# Substitutions in a minibinder against BPUM_1117

The target is the putative phosphoesterase BPUM_1117 from Bacillus pumilus.

Target sequence: MKYGVVLFPSKKLQDIANSYRKRYDPNYALIPPHLTLRTPFELTDLEAAEVVSTLREYAKNASPITLRIKKFSSFAPVNNVIYMKVEPNEEIMALNERLYADPLEGTPEYAFVPHVTVAQKLSDDEHSDVLGTLKLRKIDHEETVDRFHLLYQLENGSWTVYETFILGEEG

Starting binder: SLRKMKRDFLHLMKHAGLTQKQFYKHADNQFKKVGLTDEKLKEKLKKEMYEVYKKADEDDDSAILDYMNR

Backbone model:
């Protein structure tokens, strides 16, 4: 079964993302606006129980995560993906690094760029139009997220929460 | 291909704030993925790409385009 680790931003940020995602993101109905902390991986049911225990320990030892967003950006020309750029900070980068370490070890394909996708799978014309609009839009937003989630994918392609983990015990 | 790997790698890494050590680690992972084993060539490419990375800006492709068009 396919699993992923994400956090969900506030309703305010989700509404901003969804105002573009509804038209410009084929995954609109499959997963809410999110920041991916670790890309998908396969687990058996037995392995999933072990992973839940591991992720709970990671959450205890992590701090709440600040999401600071001051711009939209694009992964073009590699991918016609437009996103809200989340500024890197110690907390989010450490959590990402931990999620690829033992015992969940994995090799990330590229360096971690924290982001919330607002449009993807765009034609070149759509990408130019949407990016041109978003470059004119001011955004200066900060919030704190106190939890992250292990999701799993249903046969219909939808993602649903398997378990939620609260960041920081001493908070 | 090696050319595609270099292009995609640089365009994606410019979005991340990396130390030289982190950049080299990611480059080595990419070399492994494309089956590059020549240690002398890998060293040359890491140095070249890191210099481009240091010049690159998230909103300006010119340093990458100049490198790729040589």
């Amino acid at each position: 079964m396919k699993y992923g680790v994400v956090l969900f931003p506030s309703k305010k940020l989700q509404d901003i993302a969804n105002s573009y995602r509804k038209r410009y993101d084929p995954n609109y109905a499959l997963i809410p606006p999110h920041l991916t902390l670790r890309t998908p991986f396969e687990l058996t049911d037995l392995e999933a129980a072990e992973v839940v225990s591991t992720l709970r320990e990671y959450a205890k030892n992590a701090s709440p995560i600040t999401l600071r967003i001051k711009k939209f950006s694009s992964f073009a020309p590699v991918n016609n993906v437009i996103y809200m750029k989340v500024e890197p900070n110690e907390e989010i980068m450490a959590l990402n690094e931990r999620l690829y370490a033992d015992p969940l070890e994995g090799t990330p394909e590229y360096a971690f760029v924290p982001h919330v996708t607002v449009a993807q799978k765009l034609s070149d014309d759509e990408h130019s139009d949407v990016l041109g609009t978003l470059k004119l839009r001011k955004i200066d937003h900060e919030e704190t997220v106190d939890r992250f989630h292990l999701l799993y994918q249903l046969e219909n392609g939808s993602w649903t929460v398997y378990e939620t983990f609260i960041l920081g015990e001493e908070g | 291909s090696l050319r595609k790997m270099k292009r995609d790698f640089l365009h994606l890494m410019k979005h991340a704030g990396l130390t030289q050590k982190q950049f080299y680690k990611h480059a080595d992972n990419q070399f492994k993925k494309v089956g590059l084993t020549d240690e002398k060539l890998k060293e040359k490419l890491k140095k070249e790409m890191y210099e481009v990375y240091k010049k690159a800006d998230e909103d300006d492709d010119s340093a990458i385009l100049d490198y790729m068009n040589r």

All structures are computed, and each substitution's effect is inferred from them rather than measured.

## Round 1: A16E

Binder Ala16 sits in a loop, just brushing target Ala111, Phe112 and Val113. A16E is a predicted loss for binding, so the starting design remains the template, the best design so far. The variant cannot be placed reliably on the target. A larger, charged side chain may be hard to fit beside these nonpolar residues.

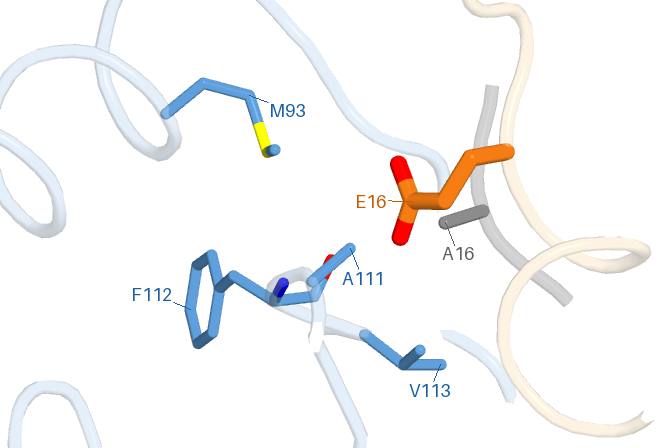
A16E, with the old side chain gray, the new one orange, and target Met93, Ala111, Phe112 and Val113 blue. Throughout, dashed lines are the polar contacts of just the one model drawn; the text counts only contacts that most of the models share.

## Round 2: L18F

Binder Leu18, also in a loop, rests against target Ala111. Variant L18F shows a large predicted loss in affinity and is dropped. No dependable binding geometry emerges, so the cause is uncertain, but a rigid ring may not fit where leucine does.

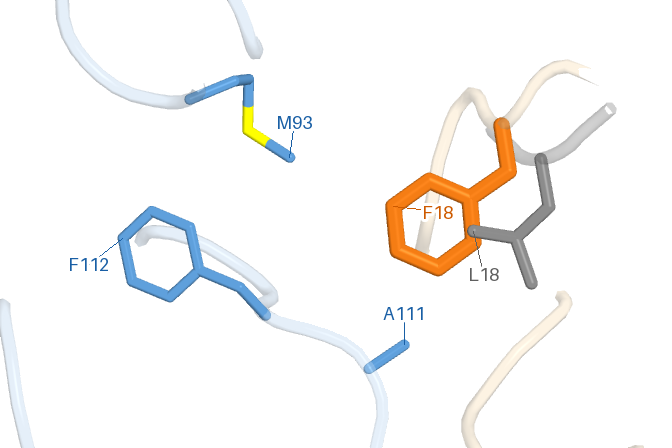
L18F with target Met93, Ala111 and Phe112.

## Round 3: H26Y

His26, in the binder's second helix, contacts target Ala111. The predicted effect of H26Y on binding, judged against the template, is an improvement, and the substitution is carried forward. Tyr26 keeps that contact and adds target Tyr110, suggesting that the larger ring covers this target loop more fully.

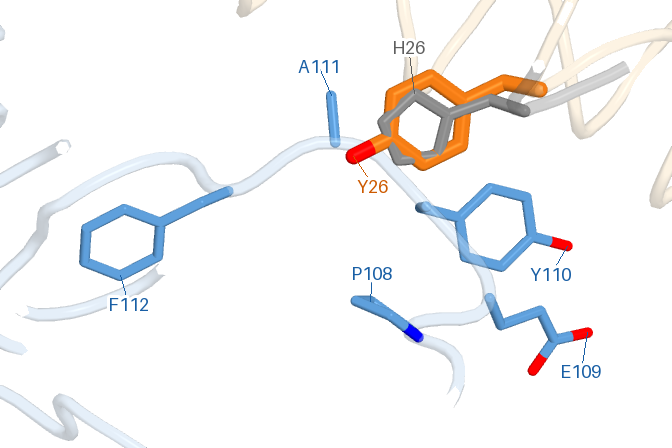
H26Y with target Pro108 through Phe112.

## Round 4: M13A

Met13, in the binder's first helix, lies against target Tyr110 and Ala111. M13A is predicted to be binding-neutral, and the template keeps methionine. Ala13 only grazes Ala111, while contacts shift elsewhere: binder Asp8 reaches Tyr110, for example, as binder Phe9 leaves it. Methionine's nonpolar bulk seems to contribute little, or else the shifts compensate for its removal.

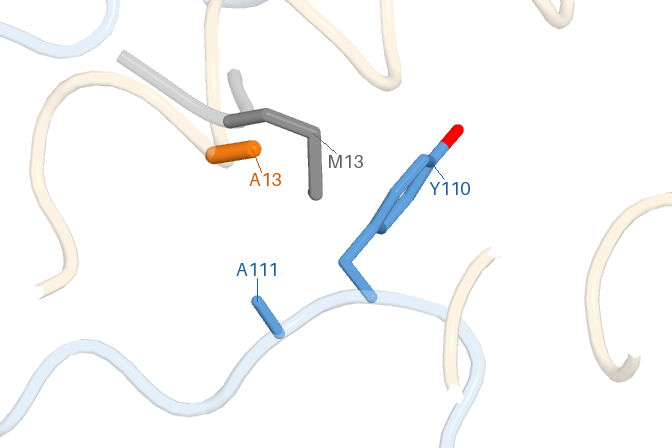
M13A with target Tyr110 and Ala111.

## Round 5: D8R

Binder Asp8, in the first helix, touches target Val78. Variant D8R shows a probable loss in predicted affinity and is not kept. Arg8 retains Val78 and extends to target Tyr110, forming a hydrogen bond there. However, binder Leu12 leaves target Phe75, and binder Glu58 loses its hydrogen bond to target Ser73. The long side chain may gain its contacts at the expense of more useful ones.

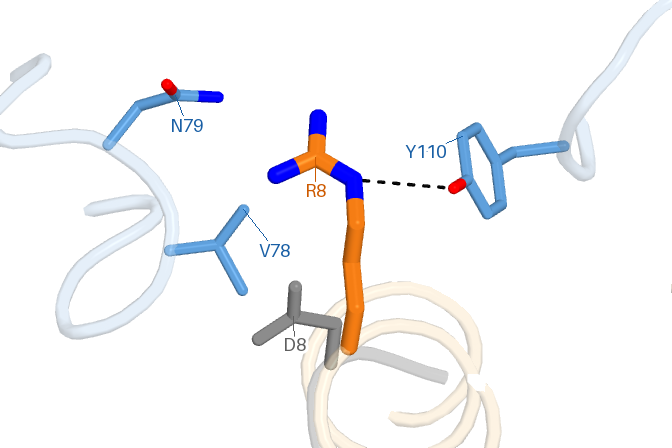
D8R with target Val78, Asn79 and Tyr110.

## Round 6: M13E

Binder Met13, against target Tyr110 and Ala111, becomes glutamate. The computed effect of M13E on binding is an improvement, and Glu13 joins Tyr26 in the template. It preserves both contacts and adds a hydrogen bond to the backbone of Ala111. Loops often leave backbone groups available for bonding, and a charged carboxylate may be a particularly good partner for this one.

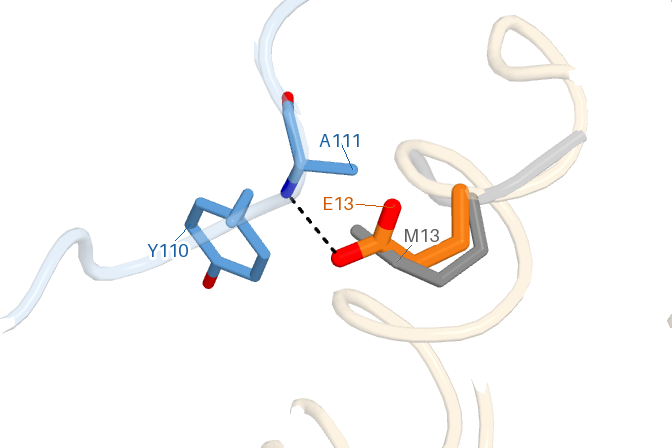
M13E with target Tyr110 and Ala111.

## Round 7: E58S

From a binder loop, Glu58 forms salt bridges with target Lys71 and Lys85, lies against the latter, and hydrogen-bonds to target Ser73 and Tyr83. E58S is a large predicted loss for binding, so Glu58 stays. Ser58 makes only a hydrogen bond to Lys71. Serine probably lacks both the charge and the reach to hold this polar cluster.

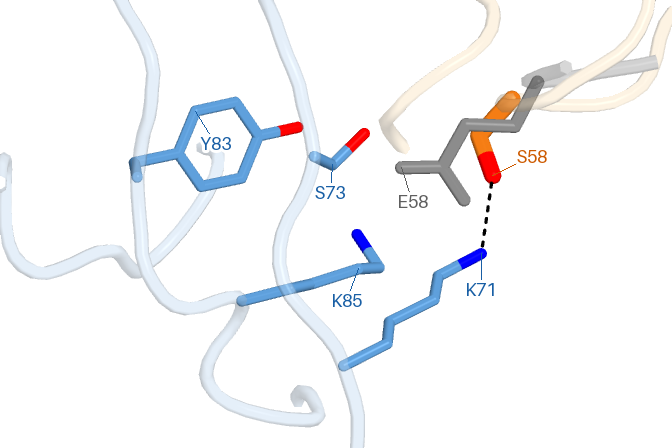
E58S with target Lys71, Ser73, Tyr83 and Lys85.

## Round 8: E13L

Binder Glu13 contacts target Tyr110 and Ala111 and bonds to the latter's backbone. Variant E13L shows a large loss in computed affinity and is discarded. The prediction gives no trustworthy placement from which to read contacts. Leucine lacks the carboxylate, and its branched shape may also fit poorly here.

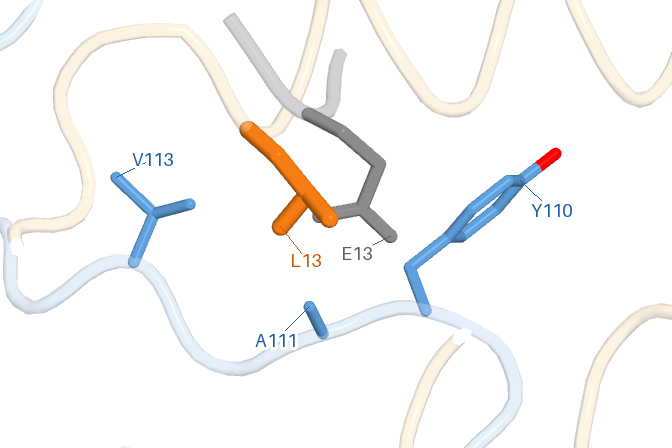
E13L with target Tyr110, Ala111 and Val113.

## Round 9: D8N

Binder Asp8, touching target Val78, becomes asparagine. Judged against the template, the predicted effect of D8N on binding is an improvement, and Asn8 is carried forward with Glu13 and Tyr26. Its only partner is still Val78, so contacts do not explain the gain. A neutral side chain of similar size may cost less to shield from water beside valine.

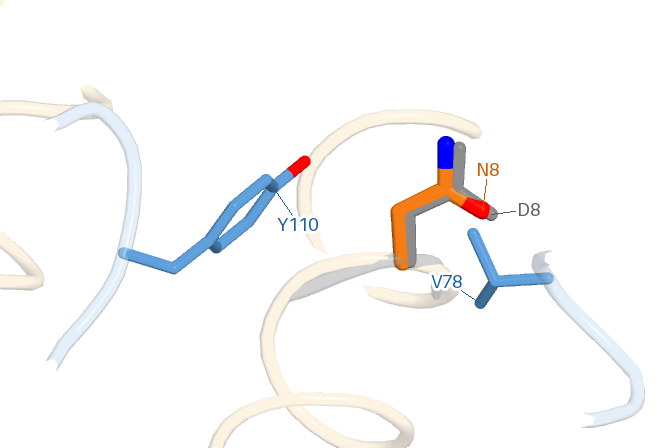
D8N with target Val78 and Tyr110.

## Round 10: E13Q

Binder Glu13, which meets target Tyr110 and Ala111 and bonds to the Ala111 backbone, becomes its neutral amide. E13Q is a large predicted loss for binding, and the template keeps glutamate. Gln13 makes the same contacts, hydrogen bond included, so these do not account for the result. Among shifts elsewhere, binder Asp59 loses its salt bridge with target Lys135. The negative charge at position 13 seems to matter, perhaps because it strengthens the backbone bond.

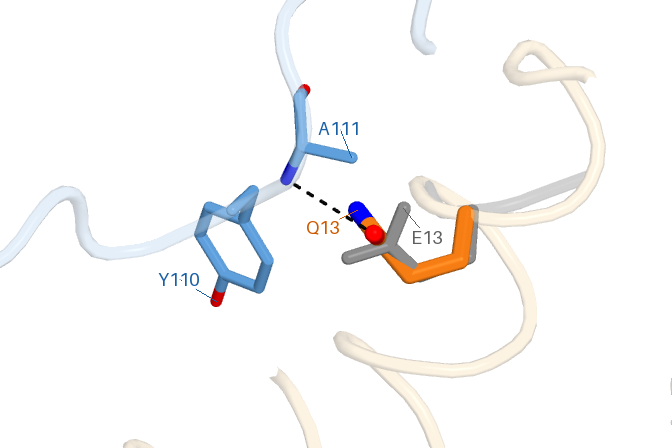
E13Q with target Tyr110 and Ala111.

## Round 11: Q30M

Gln30, in the binder's second helix, hydrogen-bonds to the backbone of target Glu109. Variant Q30M shows a loss in predicted affinity and is set aside. Met30 finds no consistent partner, while binder Phe9 parts from target Tyr110 and binder Asp59 from target Lys135. Methionine cannot replace the amide's hydrogen bond, which may help position the binder on this loop.

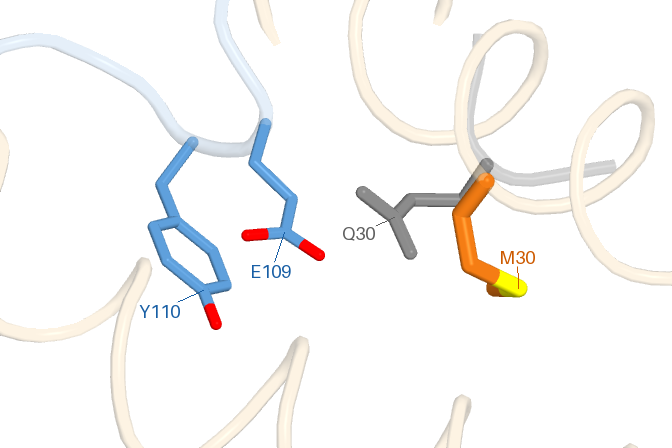
Q30M with target Glu109 and Tyr110.

## Round 12: H15N

His15, in the binder's first helix, nestles against target Phe75 and Val113. It hydrogen-bonds to target Tyr83 and the Ser74 backbone, and its own backbone bonds to target Lys85. The modelled effect of H15N on binding is a large reduction, so His15 stays. Asn15 only skims target Ser73, Tyr83 and Lys85. The smaller amide apparently cannot fill the space and reach the polar partners as the ring does.

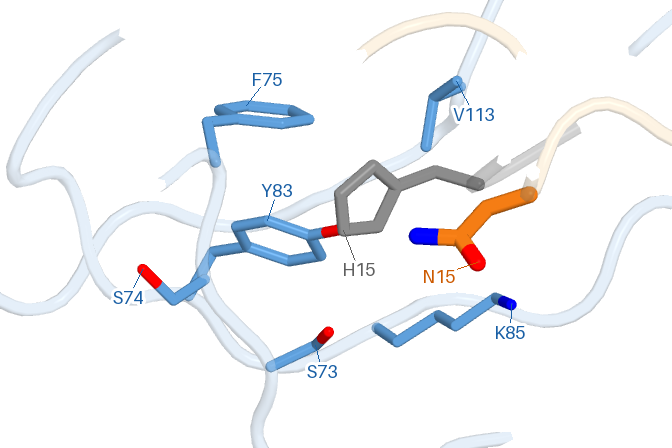
H15N with target Ser73, Ser74, Phe75, Tyr83, Lys85 and Val113.

## Round 13: Y26N

Binder Tyr26 covers target Tyr110 and Ala111. Y26N is a predicted loss for binding and is not adopted. Asn26 scarcely reaches Ala111, and binder Glu13 also loses contact with Tyr110. Together with the comparison to histidine, this suggests that the position benefits from a large ring, for which a small polar group is no replacement.

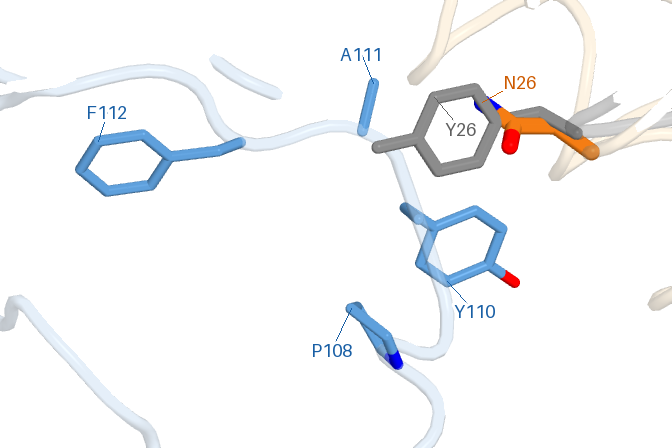
Y26N with target Pro108, Tyr110, Ala111 and Phe112.

## Round 14: N8L

Binder Asn8 rests on target Val78. Variant N8L shows a loss in modelled affinity, and the template keeps asparagine. Leu8 touches both Val78 and target Tyr110, but binder His11 leaves Val78. As with arginine, binder Leu12 loses target Phe75 and binder Glu58 loses its bond to target Ser73. Reaching Tyr110 from this position may nudge the binder out of its preferred fit.

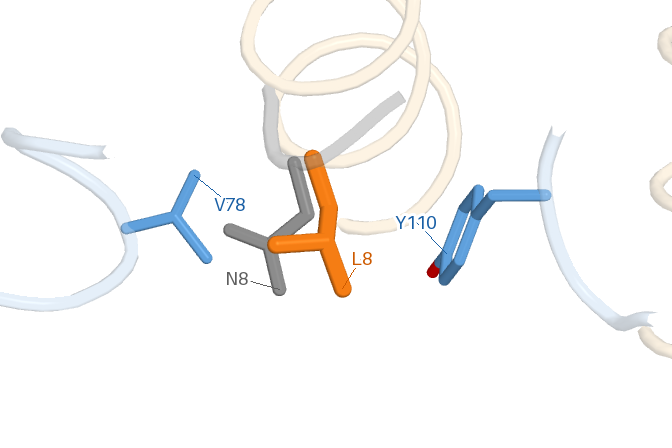
N8L with target Val78 and Tyr110.

## Round 15: D61Y

Asp61, in the binder's fourth helix, makes only glancing contact with target Pro77. The predicted effect of D61Y on binding is a reduction, leaving the template unchanged. Tyr61 hydrogen-bonds to the backbone of target Ala76, but binder Asp59 loses its salt bridge with target Lys71, and binder Glu58 lies less closely against target Lys85. The new bond probably does not repay the disturbance to these acidic neighbours.

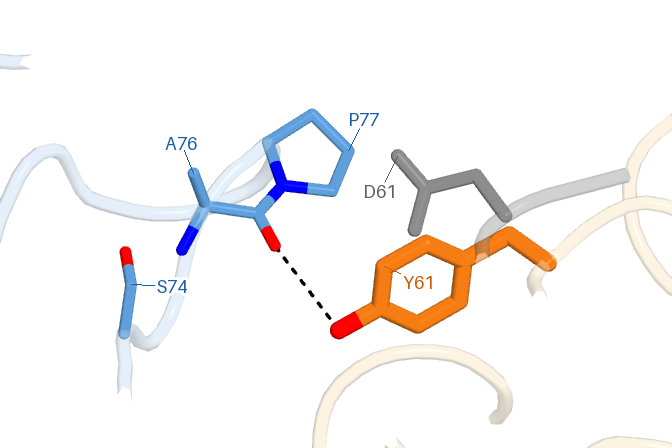
D61Y with target Ser74, Ala76 and Pro77.

## Round 16: E58Y

Binder Glu58 pairs with target Lys71 and Lys85 and hydrogen-bonds to target Ser73 and Tyr83. E58Y is a large predicted loss for binding and is dropped. Tyr58 leans on Lys71 and Ser73 and hydrogen-bonds to Lys71, but forms no salt bridge, and binder Asp59 separates from target Lys135. Since small and large neutral replacements both fare badly, the carboxylate is probably what counts.

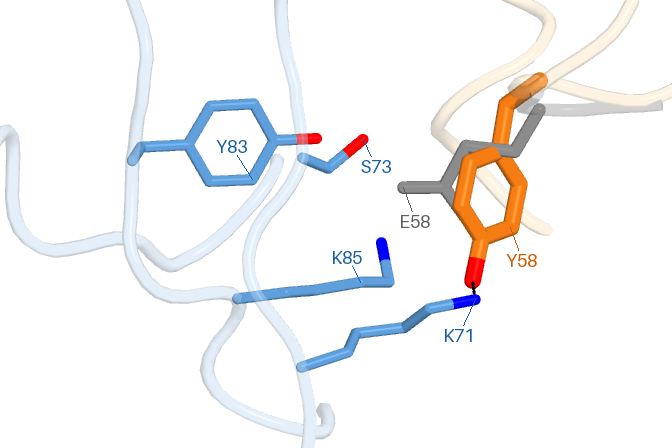
E58Y with target Lys71, Ser73, Tyr83 and Lys85.

## The design with D8N, M13E and H26Y

The best design overall is the template established in round 9: SLRKMKRNFLHLEKHAGLTQKQFYKYADNQFKKVGLTDEKLKEKLKKEMYEVYKKADEDDDSAILDYMNR

It is predicted to bind far better than the starting design, with moderate confidence in the modelled interface.

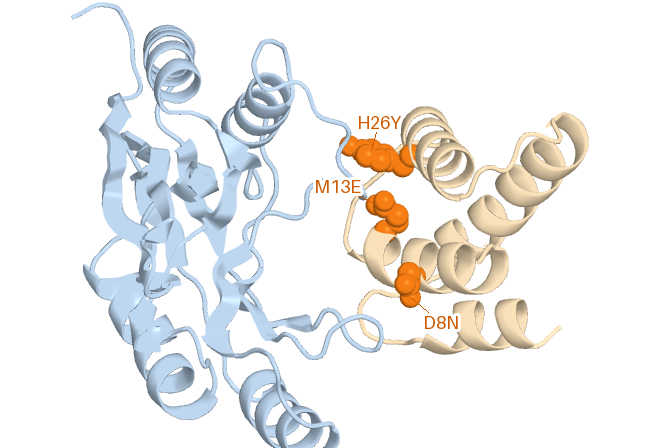
The whole final complex, with the target pale blue, the binder pale orange, and the side chains changed by D8N, M13E and H26Y as orange spheres.

## What this target wants from a binder

The predictions favor a binder that engages two neighbouring surfaces. On the target's strands, binder His15 supplies a hydrogen-bonding ring between Ser74 and Tyr83 that also meets nearby Phe75 and Val113. Binder Glu58 supplies a carboxylate spanning target Lys71 and Lys85.

Along the target loop from Glu109 to Val113, the predictions favor glutamate at binder position 13 and glutamine at 30, both bonding to backbone, with a large aromatic side chain at 26. Alanine at 16 and leucine at 18 are each preferred to the one larger replacement tried. Beside target Val78, position 8 does best with small, neutral, polar asparagine. Binder Phe9, His11, Leu12, Asn29, Lys33 and Asp59 also make contacts, but their preferences are untested.

The predictions argue against removing the negative charge at 13 or 58, trading the rings at 15 or 26 for a small amide, or adding bulk at 8 or 61. They favor new contacts that leave the existing network intact over those that displace it.